The target is a bacterial restriction system protein containing an Mrr-like N-terminal domain.

Target sequence, which may cover only one domain: MTRYDLPDILYKAIKDMGGQTNIIDVCKYVWEKYKTDLQHSGDLFYSWQYDIRWAATELRKSGRMKAAEISPRGIWEIV

Starting nanobody, numbered sequentially along the chain: QVQLVESGGGLVQPRGSLRLSCAASGFTDYILIMSWYRQAPGKEREMVSTIMTVADVTNYSDSVKGRFTISRDNAKNTVYLHMNSLKPEDTAVYYCNAVSETEDPWGQGTQVTVSS

Here is the predicted structure of the unmutated complex.
């Protein structure tokens, strides 16, 4: 698993939670579902928490996630 | 504005114990992860332990598993590192790090010295 897997994982996490959620529930979801994969992913094990923020930026650049200014404070929403 | 303040470092004998504290303040967004790192003289800074603030999910480096415990208190934004069975190899400056949605500041560090 690499950091480039995280944007799709993030999108699916938000979708599974009804299309909107907060960053804490995302981090919980990713850890609960992918901790074994993360443990076998080398450097990503130490960086995935920073890379989740990057993944959100990538989804926003590609139009799959709403811009931070549009969503309520602390809420991550897919388009 | 955001601050992380470490405390609890000191001089301790081998096989001794110590508790480090890190108090976070001034954050305007949600803190996701709090971590302890350490840096010994002439070495790279290395991860010691992390805790996710939601569900208290913890991780440890192999060098400290079974000896160190990270915890967070009910007051939030304060984490502890309980260090047991200390070895001279644990001698380092210990740093607290917090990752929020927008920031990842570091504390100033607290010195832990384990006599040989």
């Amino acid at each position: 698993m690499t950091r480039y897997d995280l944007p799709d994982i993030l999108y699916k996490a938000i979708k599974d939670m009804g299309g909107q959620t907060n960053i804490i529930d995302v981090c919980k979801y990713v850890w609960e579902k992918y901790k074994t994969d993360l443990q076998h992913s080398g450097d990503l094990f130490y960086s995935w928490q920073y890379d989740i923020r990057w993944a959100a930026t990538e989804l926003r650049k590609s139009g799959r996630m709403k811009a931070a200014e549009i969503s309520p404070r602390g809420i991550w929403e897919i388009v | 504005q955001v601050q992380l303040v470490e405390s609890g470092g000191g001089l301790v004998q081998p096989r001794g114990s110590l508790r480090l504290s890190c108090a976070a303040s001034g954050f305007t967004d949600y803190i996701l992860i709090m971590s302890w790192y350490r840096q010994a003289p002439g070495k790279e800074r290395e991860m010691v332990s992390t805790i996710m603030t939601v569900a208290d999910v913890t991780n440890y480096s192999d060098s400290v598993k079974g000896r160190f415990t990270i915890s967070r208190d009910n007051a939030k934004n304060t984490v502890y590192l309980h260090m047991n069975s200390l070895k001279p190899e644990d001698t380092a400056v210990y740093y607290c790090n917090a990752v929020s949605e927008t920031e990842d500041p570091w504390g100033q560090g607290t010195q832990v010295t384990v006599s040989s």

Every structure, and every gain, loss or tie described here, is a computational estimate rather than a measurement.

## Variant 1: D104A

D104A makes the nanobody a poorer predicted binder. Asp104, in CDR3, forms a salt bridge with target Arg53, which alanine cannot do. The variant has no reliable placement on the target, suggesting that this charge pair helps anchor the loop.

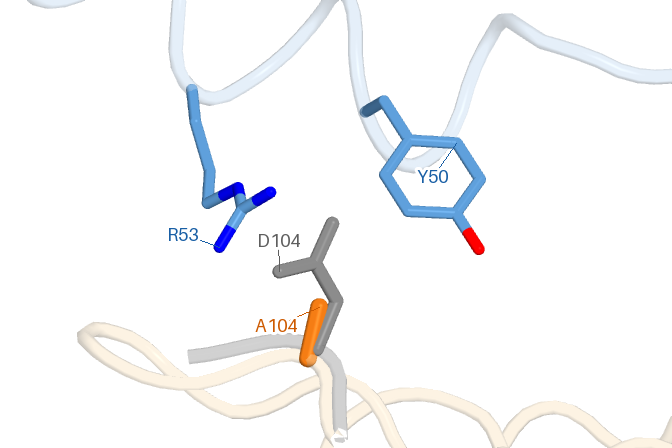
D104A overlaid on the earlier pose near Tyr50 and Arg53, with the old side chain gray, the new one orange and target residues blue. Here and below, any dashes link polar atoms that lie close in one sampled model; the description keeps to bonds found in a majority of the models.

## Variant 2: L32V and S100W

With L32V and S100W, predicted affinity is lower. Leu32 in CDR1 rests against target Ile23, while the backbone of Ser100 in CDR3 hydrogen-bonds to target Arg53. The edited complex is uncertain. Valine may be too short or tryptophan too bulky, but their effects cannot be separated.

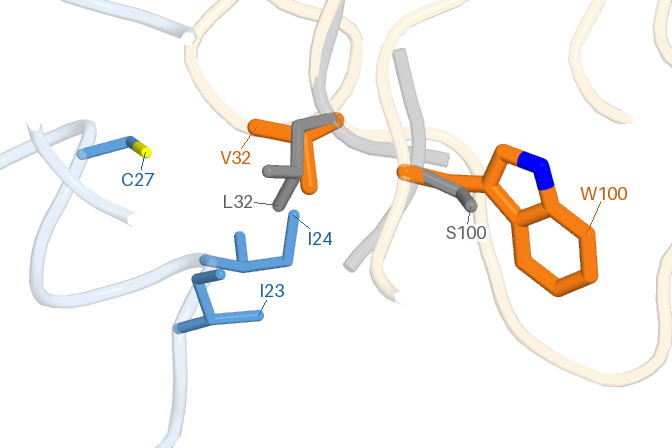
L32V and S100W overlaid on the earlier pose, with target Ile23, Ile24 and Cys27.

## Variant 3: Y30I

Y30I lowers predicted affinity. The CDR1 residue Tyr30 lies against target Ile24, and with isoleucine the binding mode becomes unclear. Both side chains offer nonpolar surface, so the ring's reach or flat shape may matter.

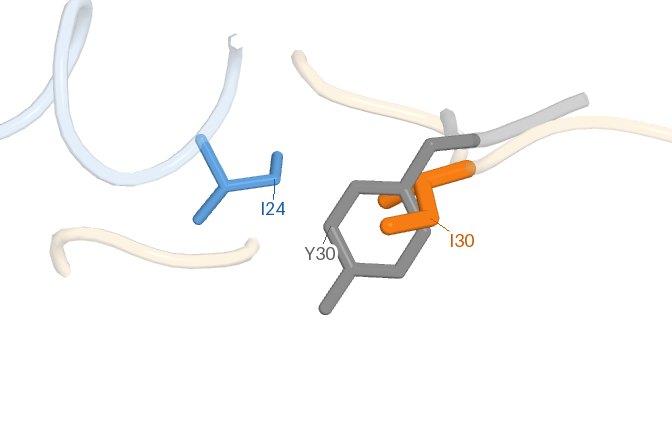
Y30I overlaid on the earlier pose beside target Ile24.

## Variant 4: I31V and N59D

Together, I31V and N59D give a poorer predicted binder. Ile31 in CDR1 only grazes target Ile24, and Asn59 in CDR2 has no consistent partner. These sparse contacts do not explain why the variant lacks a dependable pose. The starting sequence remains the working design.

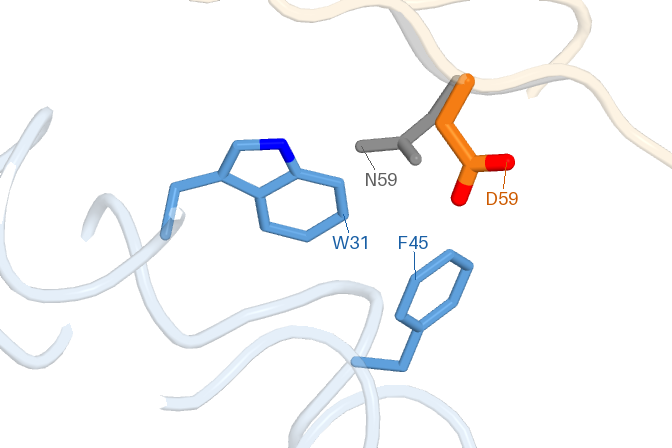
N59D overlaid on the earlier pose, with target Trp31 and Phe45.

## Variant 5: S100V

S100V produces a much better predicted binder and becomes the working design. The backbone hydrogen bond to target Arg53 persists, and the gains appear elsewhere. Binder Phe27 now meets target Arg73, Tyr30 reaches target Gly74, and Glu101 hydrogen-bonds to that glycine's backbone. Valine's branched side chain restricts backbone motion, so it may hold CDR3 in a shape that seats the neighboring residues better.

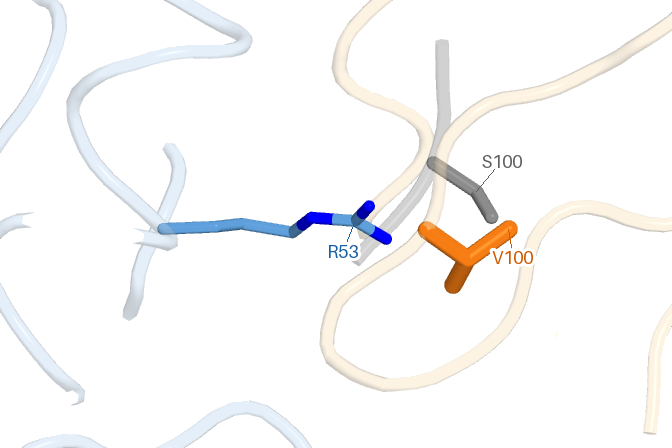
S100V beside target Arg53.

## Variant 6: A55M and V99L

Predicted affinity is lower with A55M and V99L. In CDR2, Met55 adds target Phe45 to alanine's contacts with Trp31 and Trp48, but loses the backbone hydrogen bond to Gln49. In CDR3, Leu99 keeps target Tyr50 and Arg53 and adds Gln49.

Elsewhere, binder Leu32 trades target Arg53 for Ile24 and Cys27, Glu101 settles against Gly74, and Met52 leaves Trp48 and Gln49. The larger side chains may win contacts at the cost of displacing their neighbors.

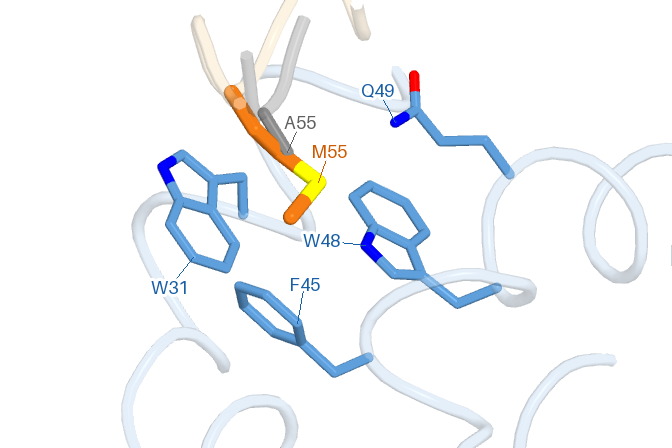
A55M with target Trp31, Phe45, Trp48 and Gln49.

## Variant 7: D29P and T53N

The pair D29P and T53N is a far poorer predicted binder. Before and after, CDR1 position 29 merely brushes target Ile24, as CDR2 position 53 does Ile24 and Gln49. Binder Met52 loses target Trp48, which hardly accounts for so large a drop. Altered loop shape is a possible cause.

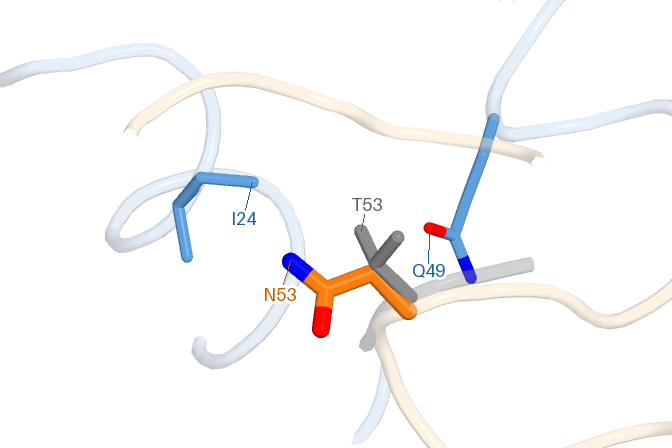
T53N near target Ile24 and Gln49.

## Variant 8: E101P and D104S

E101P with D104S sharply lowers predicted affinity. Glu101 in CDR3 sits against target Ile23 and Trp76 and hydrogen-bonds to Trp76 and the Gly74 backbone. Proline lacks its polar side chain, and serine cannot replace Asp104's salt bridge to target Arg53. Losing both acidic anchors plausibly explains why no trustworthy complex emerges.

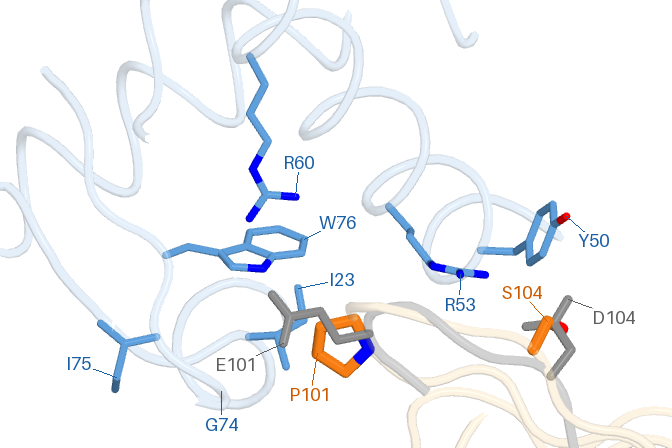
E101P and D104S with target residues including Ile23, Arg53, Gly74 and Trp76.

## Variant 9: N59A

N59A is a poorer predicted binder. In the working design, Asn59 now leans on target Tyr46, which alanine scarcely reaches. Binder Tyr30 also loses target Ile24. Asparagine's extra length seems useful at this edge of the interface.

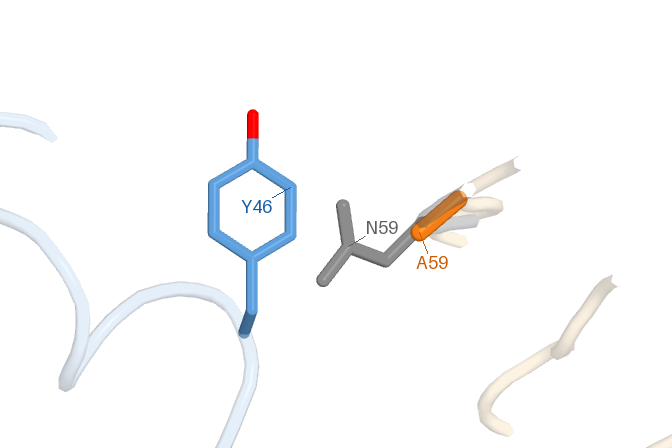
N59A beside target Tyr46.

## Variant 10: L32H

Predicted affinity is much lower for L32H. Leu32 contacts target Ile23 and Arg53, and its backbone hydrogen-bonds to Gln49. With histidine, the nanobody finds no convincing orientation. A rigid, polar ring probably fits poorly where leucine meets nonpolar surface.

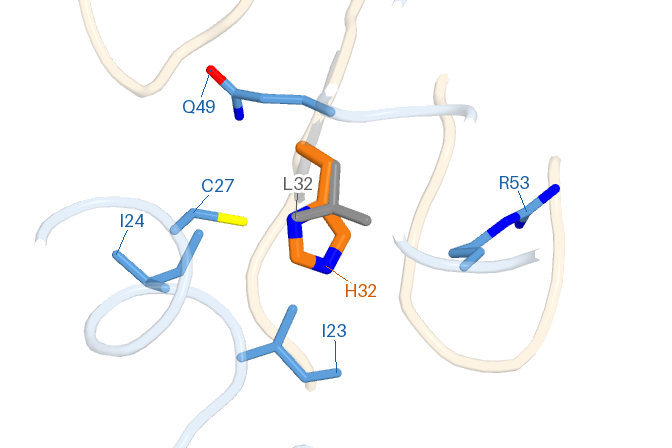
L32H overlaid on the earlier pose among target Ile23, Ile24, Cys27, Gln49 and Arg53.

## Variant 11: T53L and A55I

T53L and A55I leave predicted affinity about the same, and neither is kept. Leu53 gives up threonine's glancing contacts with target Ile24 and Gln49. Ile55 retains target Trp31 but loses Trp48 and the backbone hydrogen bond to Gln49. Binder Leu32 also leaves target Arg53, and Met52 leaves Trp48 and Gln49. The contacts do not show why these losses are tolerated.

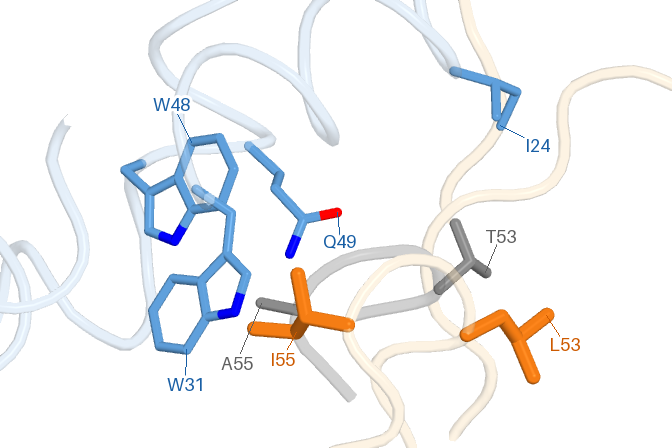
T53L and A55I with target Ile24, Trp31, Trp48 and Gln49.

## Variant 12: V54S and A55I

Combining V54S with A55I yields a much poorer predicted binder. Val54 in CDR2 nestles among target Ile24, Cys27, Lys28 and Gln49, with a backbone hydrogen bond to Gln49. The variant's pose is unresolved. Since A55I was tolerated alongside T53L, the likelier cause is the small, polar serine replacing valine's nonpolar packing.

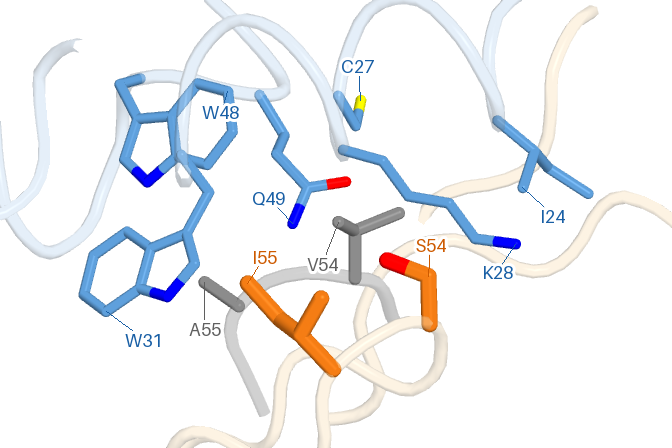
V54S and A55I with target Ile24, Cys27, Lys28, Trp31, Trp48 and Gln49.

## Variant 13: L32Y and N59G

With L32Y and N59G, predicted affinity is far lower. Tyrosine puts a large ring where Leu32 meets target Ile23 and Arg53, and glycine removes the side chain touching target Tyr46. No dependable binding mode results. Both positions have already proved sensitive to single edits, so either could contribute.

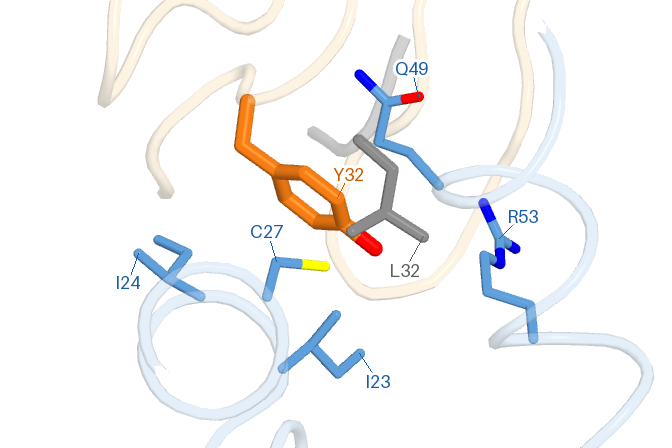
L32Y with target Ile23, Ile24, Cys27, Gln49 and Arg53.

## Variant 14: Y30H and I33D

Y30H and I33D make a far poorer predicted binder. In CDR1, Tyr30 spans target Asn22, Ile24 and Gly74, while Ile33 rests on Gln49 and Tyr50. The variant cannot be placed with assurance. Histidine shortens the first side chain, and aspartate may incur the cost of burying a charge against the target's aromatic ring.

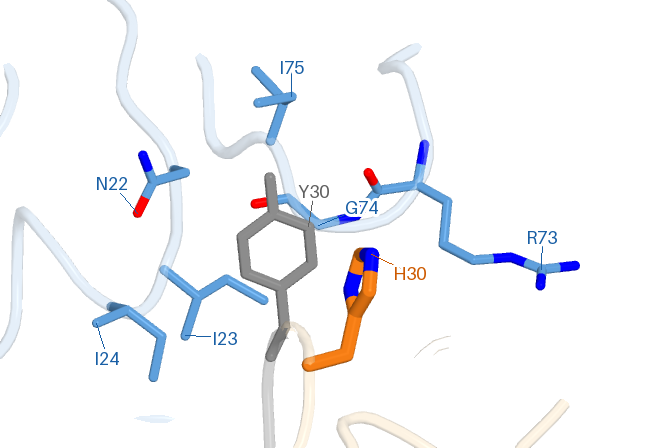
Y30H overlaid on the earlier pose, with target residues including Asn22, Ile24 and Gly74.

## Variant 15: M52Q and V57I

Predicted affinity is higher with M52Q and V57I, and both CDR2 edits join the working design. Met52 simply rests against target Tyr46, Trp48 and Gln49. Gln52 contacts Tyr46, Ser47 and Gln49 and hydrogen-bonds to the backbone of Phe45, Tyr46, Trp48 and Gln49. Its amide, both donor and acceptor, appears well suited to this stretch of main chain.

Ile57 keeps valine's contacts with target Phe45 and Tyr46 and extends to Trp31. Binder Leu32 and Val99 lose target Arg53. Either edit, or both, could supply the net gain.

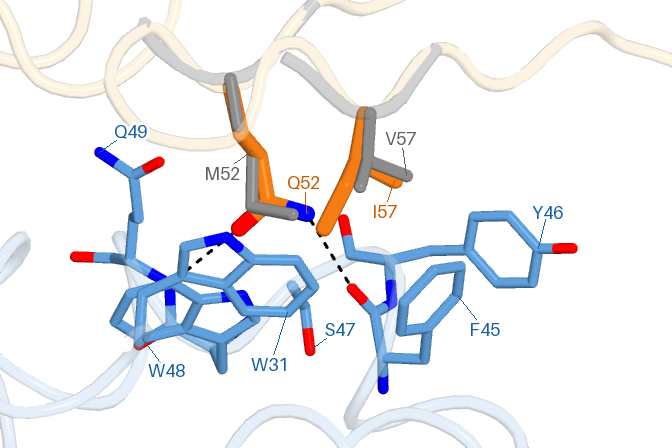
M52Q and V57I with target Trp31 and the stretch from Phe45 to Gln49.

## Variant 16: I31E and I57P

I31E plus I57P greatly lowers predicted affinity. Ile31 has only marginal contact with target Ile24, whereas Ile57 lies against the aromatic cluster of Trp31, Phe45 and Tyr46. The new arrangement is uncertain. Proline may shorten that reach and bend CDR2, though the added charge in CDR1 could also be responsible.

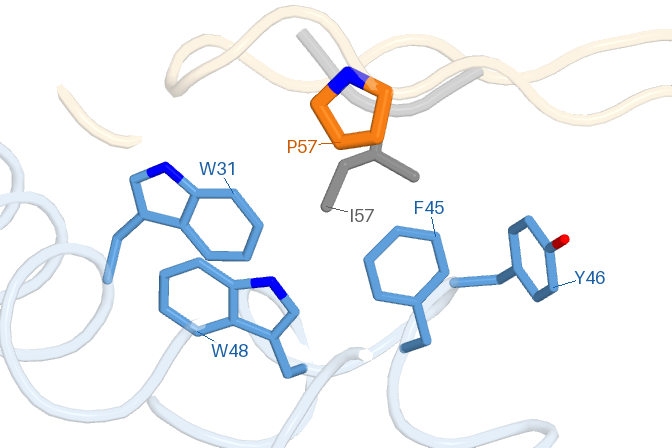
I57P overlaid on the earlier pose near target Trp31, Phe45, Tyr46 and Trp48.

## Variant 17: I33L and A55G

The variant carrying I33L and A55G is a better predicted binder and becomes the working design. Leu33 keeps isoleucine's contact with target Tyr50. Gly55 only skims target Trp31 and loses the backbone hydrogen bond to Gln49.

Binder Leu32 and Val99 regain target Arg53, Leu32 exchanges its hydrogen bond to Gln49 for packing, and Glu101 stops packing against Trp76. The loops may settle more comfortably overall, but neither edit can be credited alone.

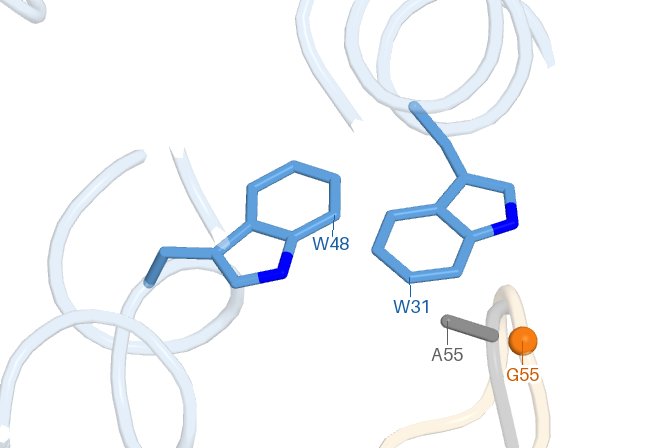
A55G near target Trp31 and Trp48.

## Variant 18: L32V and V54S

Predicted affinity is far lower with L32V and V54S. Leu32 contacts target Ile23, Gln49 and Arg53, and Val54 contacts Cys27, Lys28, Trp31 and Gln49. Both edits remove nonpolar bulk, and no reliable pose remains. Each also appeared in an earlier unfavorable pair, consistent with these sites needing to be filled.

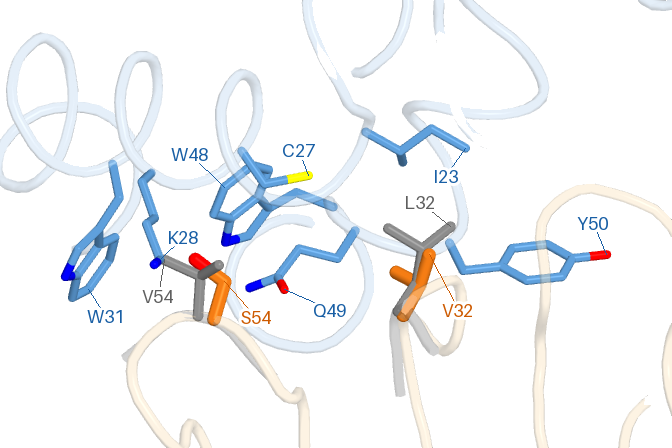
L32V and V54S overlaid on the earlier pose, with target residues including Ile23, Cys27, Trp31 and Gln49.

## Variant 19: D29S

D29S leaves predicted affinity essentially unchanged and is not adopted. Aspartate and serine alike only graze target Ile24, so the charge at this CDR1 position seems to contribute little.

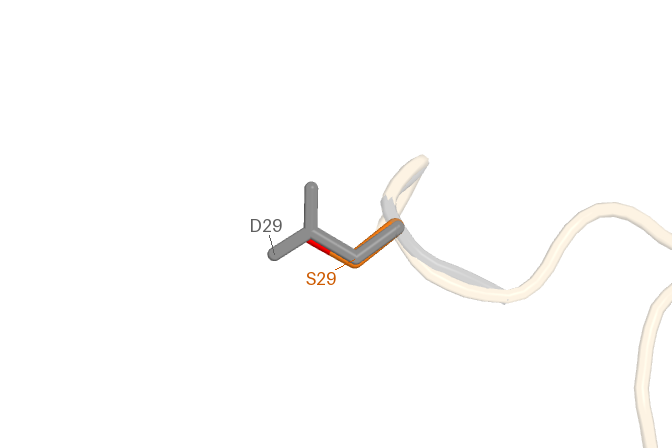
D29S, with no target residue close enough to be drawn.

## What the predictions favor

The best design is variant 17, which carries I33L, M52Q, A55G, V57I and S100V. It is a much better predicted binder than the starting nanobody, with a confidently modelled interface.

Final sequence: QVQLVESGGGLVQPRGSLRLSCAASGFTDYILLMSWYRQAPGKEREMVSTIQTVGDITNYSDSVKGRFTISRDNAKNTVYLHMNSLKPEDTAVYYCNAVVETEDPWGQGTQVTVSS

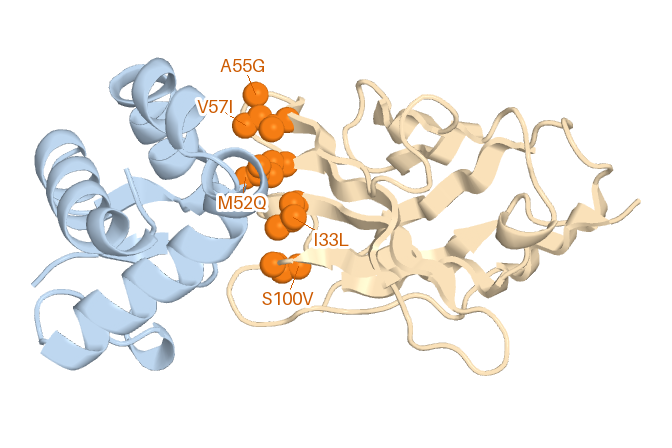
The final complex, with the target pale blue, the binder pale orange and the side chains that differ from the start as orange spheres.

The predictions favor medium-sized nonpolar side chains against the target's helices: binder Leu32 on Ile23, Leu33 and Val99 on Tyr50, Val54 on Cys27 and Trp31, and Ile57 on Trp31, Phe45 and Tyr46. Binder Tyr30 supplies a ring beside target Asn22 and Gly74, and Asn59 reaches Tyr46.

Polar groups are favored where they have partners. Binder Gln52 bonds to the target backbone between Phe45 and Gln49, Asp104 pairs with Arg53, and Glu101 pairs with Arg60 while hydrogen-bonding to Gly74 and Trp76. Valine at binder position 100 gives the clearest single gain, possibly by shaping CDR3.

The predictions disfavor removing the CDR3 acids, replacing Tyr30, shortening Asn59 or putting a ring at position 32. Judging from paired edits, they also discourage valine at 32, aspartate at 33, serine at 54 and proline in the binding loops.